Antibody contacts on a Thermoprotei lipoate-protein ligase

The surface that the antibody Fv covers on this lipoate-protein ligase from Thermoprotei is largely helical and rich in charged side chains, with a strand edge at one side and a small hydrophobic patch at the other. All structures here are computed, and the effect of each change is inferred from those models rather than measured.

Target sequence: MNNSIKKSITHRVPGGKTLKIDAEFKDDVIVDIVISGDFFAYPEEGIEMLENDLKGKTINEAIRIIDDYRDKIELLGISLDNIKNLLIEIFRGES

Starting Fv: VH: EVQLQQSGAELVRPGASVKLSCTASGFSITDYAIHWVKQRPEQGLEWIGRIMAVIGVSRYAPKFQDKATITADTSSNTAYLQLSSLTSEDTAVYYCTRRASPKTGIKDYWGQGTTLTVSS VL: DIQMTQTTSSLSASLGDRVTISCRASQDLYENLNWYQQKPDGTVKLLIYYADDLASGVPSRFSGSGSGTDYSLTISNLEQEDIATYFCQQRFSDAETFGGGTKVEIK

This is the structural model for those sequences.
């Protein structure tokens, strides 16, 4: 039996853009994560790079990784703080 | 050797604008964000903002959104900080910096600072 | 904005002393807290990143600790070259902020 918990959250950021996070947790570890929505990212592979870096990380490590991405990618319609805060919310709110 | 060389001291009048420069050597500014930091006497350090020169996109701290403009010229490997509508509150030393990266080790690089004096 | 408070603006200590500098944040930083040294000539250097990780080339007499909202920098054996002002900085928020600084002087 997989001891993981799947969680999903959708948030409409001011300005009309939608951010959705689908994450699977085992304890405090991100087993899988999908970050999606109608926002734009530069470079275009930037969100996929972030998703890959977050896999296998604890929530605290994930927060550090997201914060380090501020100089690696640019987002239009949402912010990295939006992603980070929603990830914290779904992790801590459903533990 | 990684260096950030900043332009010389400036003395300017209130209401004017000024453009400060930060020239990188030992790396390309297209590979690293360049950040700007303000230090007033007795007030400590304030983060102004940063630029991703590869795409020419800047972000700012809220209090500097209407004061500062950060640009870059990749052909001269130089970042710029422009300050508008100068007041005595803008008298400060201004630093440019390149943040630590996993690719380059755990070390920031700071320019030597540029002193701006706003005086009538 | 996340407020960063260093309640001690200056302190005097003797060579060889153990010196501890405190920094408090207005919210949990998840240890995304740096320490910087600024020498009297204006030179700025990263000492500690992520609350307790030593930056490259920084002497081992420097250490950081803390979590949540409370952080500290310790100099285990104060040397003459450690005369400087020390700043904490949070990078947890997009709007980064620094503490007001703590100046270390020799008695």

Numbering is sequential along each chain. Binder residues are marked VH or VL, and unmarked residues belong to the target. Initially, VH covers D71 and the strand around E74, while VL lies against I63, R64, D67, D68, R70, D81, K84 and I88. Each trial modifies the incumbent, the best design so far.

1. With VL Y50→G, F92→Y, S93→Y and D94→H, predicted recognition of the target is far poorer. No reliable pose emerges, so the new contacts are unknown. The changes remove a ring lying against R64 and a salt bridge to R70, and add a hydroxyl where VL F92 meets I63 and I88. Any of these could contribute.

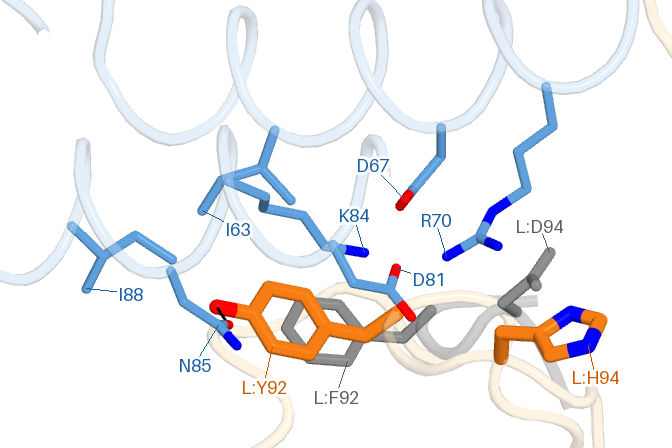
VL F92→Y and D94→H near target I63, R70, D81, K84 and I88, with old side chains gray, new ones orange and target residues blue. These views use one predicted model apiece and draw its polar contacts as dashes; a bond that most other predictions lack is treated as absent in the text.

2. The variant with VH K103→L and VL S93→E is predicted to be about as effective a binder as the incumbent. In CDR-H3, leucine settles against I65 and D68, where lysine had no lasting contact. VL E93 only grazes the target and loses serine's backbone hydrogen bond to R70, perhaps offsetting the new packing. Neither change is kept.

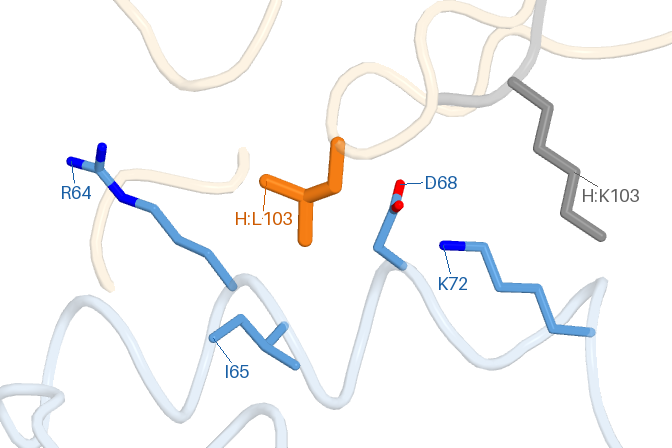
VH K103→L near target R64, I65, D68 and K72, with the old binder superposed on the new pose.

3. For VL N32→T with Y50→L, the computed verdict is neutral. Hydrogen bonds to D67 and D68 disappear, both new side chains rest on R64, and VL R91 gains a salt bridge to D67. The original hydrogen bonds appear replaceable, and the incumbent stands.

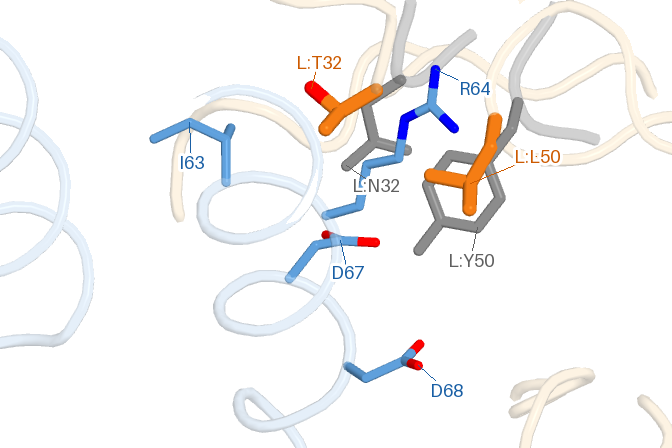
VL N32→T and Y50→L beside target I63, R64, D67 and D68.

4. For VH K103→L with VL D94→E, we would expect stronger binding than the incumbent's. Leucine again supplies nonpolar contact, now with D68 and Y69. The longer glutamate still lies against R70 and keeps the backbone hydrogen bond to D81, but loses the salt bridge to R70. The added packing may help, although it brought no net gain in trial 2. Both changes are carried forward.

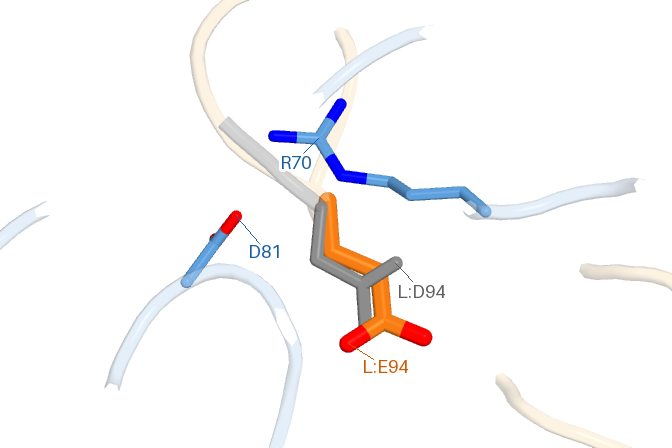
VL D94→E beside target R70 and D81.

5. The binder bearing VH T104→S and VL R91→S is predicted to engage the target more tightly than the incumbent. VH S104 hydrogen-bonds to D68 and K72, whereas threonine made no stable contact. VL S91 trades a backbone bond to R70 for bonds to D67 and K84, and VH R99 pairs with D67. Small hydroxyl side chains plausibly fit close to this charged helix. Both join the incumbent.

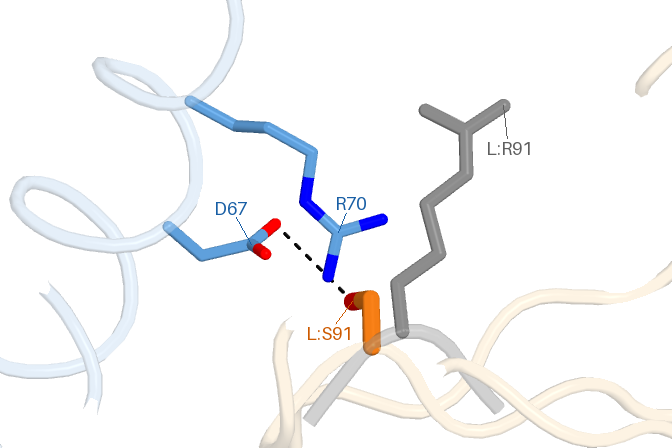
VL R91→S beside target D67 and R70.

6. With VH M52→L and VL N32→M, predicted recognition is essentially intact. The branched leucine retains only D71 from methionine's contacts with D71, I73 and E74. In CDR-L1, methionine lies across I63, R64 and D67, which asparagine only brushed. Packing lost on one chain may balance packing gained on the other, and neither change is retained.

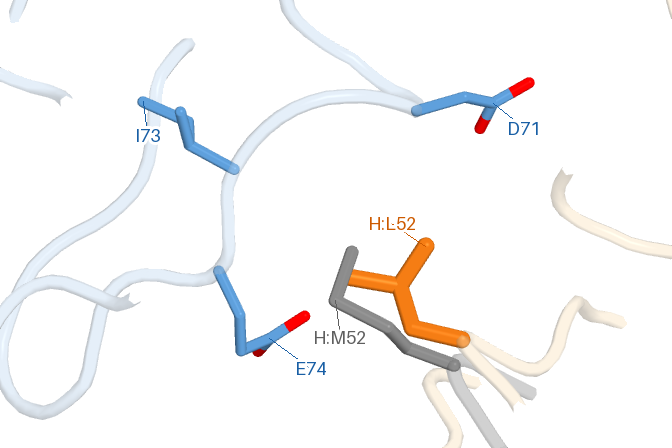
VH M52→L beside target D71, I73 and E74.

7. Combining VH R99→K with VL N32→M, S93→E and E96→R gives a stronger predicted binder. The charges find new partners: VH position 99 moves its salt bridge from D67 to D71 and no longer crowds R70, while VL R96 takes up D67, despite now placing a positive charge near R70. VL M32 packs as in trial 6, and VL E93 gives up serine's hydrogen bonds to R70 and D81. Credit cannot be divided, and all four enter the incumbent.

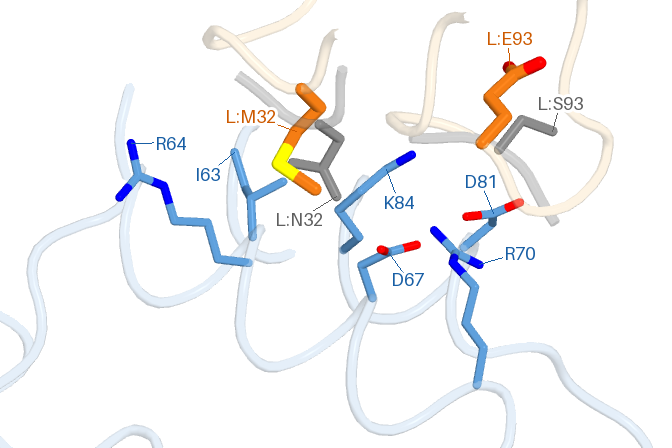
VL N32→M and S93→E among target I63, R64, D67, R70, D81 and K84.

8. For VH R50→D, V54→R and L103→H with VL E94→W, the computed verdict is a large loss. Aspartate cannot replace the CDR-H2 arginine's salt bridges to the acidic D71 and E74. VH R54 leaves Y42, VH H103 touches only I65, and VL W94 loses the backbone bond to D81. The charge reversal at VH position 50 is a plausible cause, though it is not isolated.

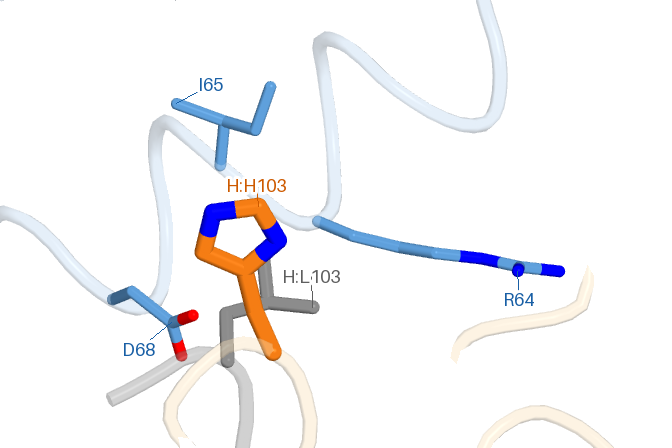
VH L103→H beside target R64, I65 and D68.

9. For VH S101→G and L103→F with VL Y30→D and S91→N, we would expect much weaker binding. Phenylalanine fails to hold leucine's place on R64, I65 and D68, and VH K99 and S104 lose their polar contacts. VL D30 gives up I88 for a salt bridge to R92, while VL N91 bonds to D67 and R70. These new polar links apparently cannot make up for the losses.

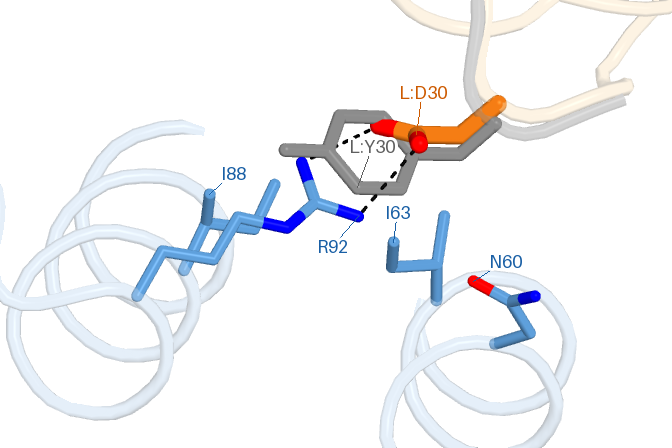
VL Y30→D near target N60, I63, I88 and R92.

10. The binder bearing VH H35→N and M52→R is predicted to engage the target about as tightly as the incumbent. Asparagine loses histidine's hydrogen bond to D71, and VH R50 releases R70 and D71. The new arginine may compensate by pairing with E74 and bonding to the backbone of D71 and I73. The incumbent is unchanged.

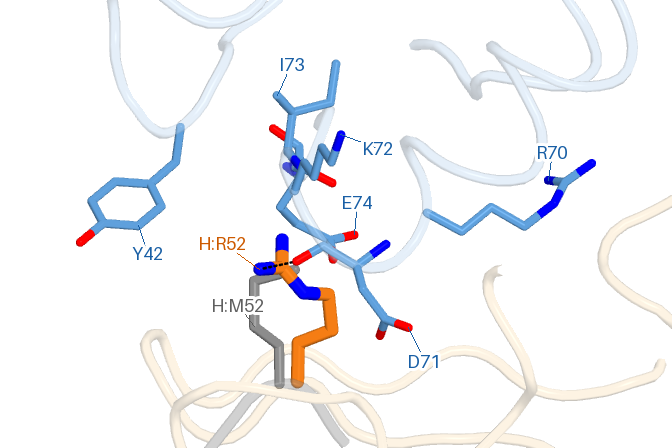
VH M52→R near target Y42 and the stretch from R70 to E74.

11. With VH H35→P, I55→D and S104→G and VL F92→W, predicted recognition is far poorer. Tryptophan preserves phenylalanine's contacts, so the VH changes are likelier causes. VH D55 abandons Y42 and sets a negative charge beside E74, while glycine forfeits the bonds to D68 and K72. Proline loses the bond to D71, a loss tolerated in trial 10, but may also distort the backbone.

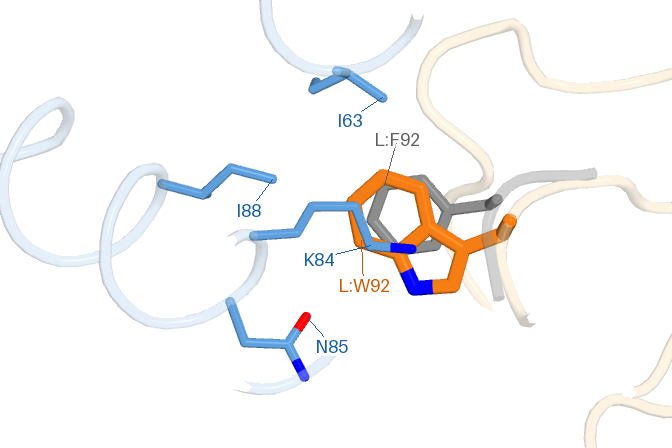
VL F92→W against target I63, K84, N85 and I88.

12. The variant with VH R59→Y and VL S91→A is modelled as a comparably effective binder. Tyrosine loses arginine's salt bridge to E74 and its bond to the L75 backbone, while alanine, like serine in the incumbent, hardly reaches the target. New contacts elsewhere, including VL E31 with R64 and VL Y50 with D67, may compensate. Neither change is adopted.

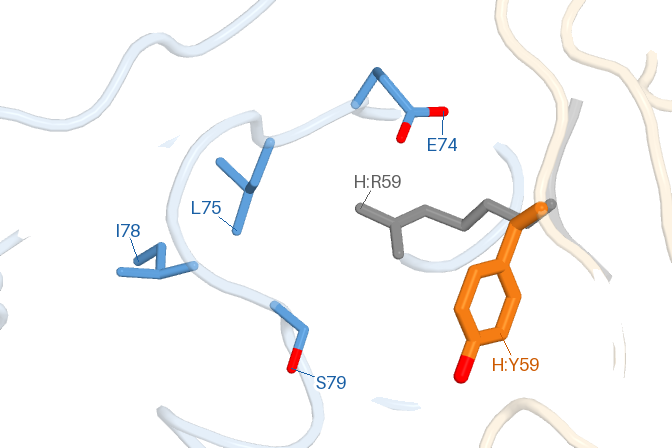
VH R59→Y near target E74, L75, I78 and S79.

13. For VH R50→F, L103→R and S104→V with VL Y50→M, the computed verdict is a heavy loss. The complex has no dependable pose from which to read new contacts. Phenylalanine cannot form the salt bridges of VH R50, valine lacks the hydroxyl of VH S104, and arginine brings positive charge to a position that packed against R64.

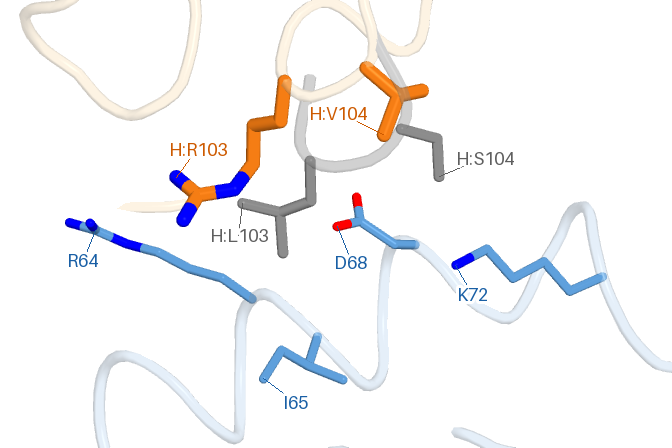
VH L103→R and S104→V near target R64, I65, D68 and K72.

14. For VH V57→F with VL E31→D, we would expect binding on par with the incumbent's. The ring keeps valine's contact with E74 and extends to L76, while the shorter acid only skims N60. Both positions appear peripheral, and the changes are set aside.

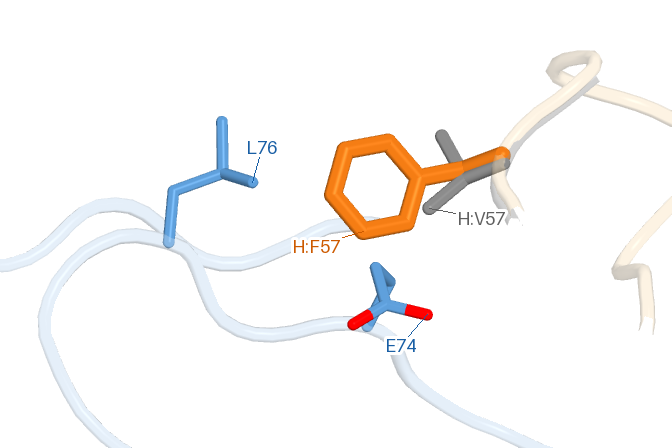
VH V57→F beside target E74 and L76.

15. The binder bearing VH V57→Y and K99→S is predicted to engage the target about as tightly as the incumbent. Tyrosine also reaches L76, while serine is too short to keep lysine's link to D71. That salt bridge appears dispensable here, and the incumbent stays.

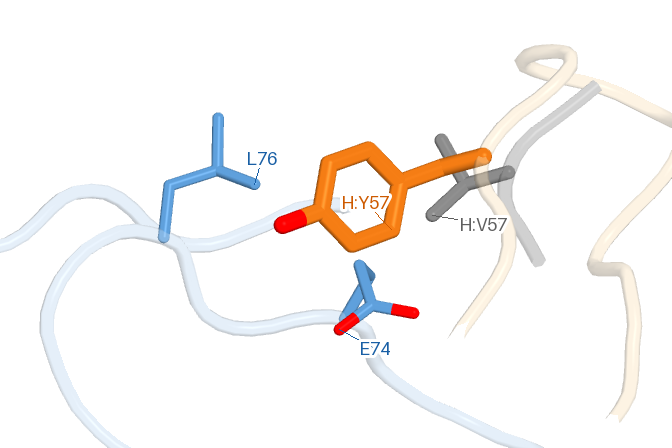
VH V57→Y beside target E74 and L76.

The best design overall comes from trial 7, with a confidently modelled interface and far stronger predicted binding than the starting Fv. It carries VH R99→K, K103→L and T104→S, and VL N32→M, R91→S, S93→E, D94→E and E96→R.

Final Fv: VH: EVQLQQSGAELVRPGASVKLSCTASGFSITDYAIHWVKQRPEQGLEWIGRIMAVIGVSRYAPKFQDKATITADTSSNTAYLQLSSLTSEDTAVYYCTRKASPLSGIKDYWGQGTTLTVSS VL: DIQMTQTTSSLSASLGDRVTISCRASQDLYEMLNWYQQKPDGTVKLLIYYADDLASGVPSRFSGSGSGTDYSLTISNLEQEDIATYFCQQSFEEARTFGGGTKVEIK

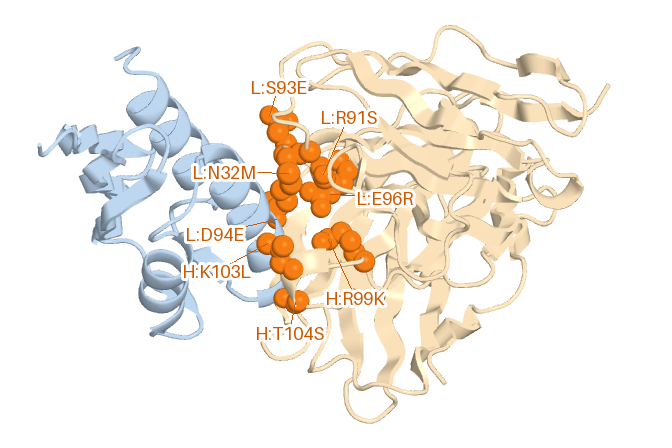
The final complex, with the target pale blue, the binder pale orange and side chains that differ from the start as orange spheres.

The predictions favor a binder that meets the target's acids with positive charge: VH R50 at D71 and E74, and VL R96 at D67. They also favor leucine at VH 103 against R64, I65 and D68, next to a small hydroxyl at VH 104 for D68 and K72. Hydrophobic side chains complete the interface, with VL Y30 and F92 over I63 and I88, VL M32 across I63 and R64, and VH I55 on Y42. VH positions 52, 57 and 59 appear more permissive.

The models argue against acids facing D71 or E74, replacing VH R50, stripping the hydroxyl from VH 104, and rings or positive charge at VH 103. Because every change was tried alongside others, these preferences remain inferences about combinations.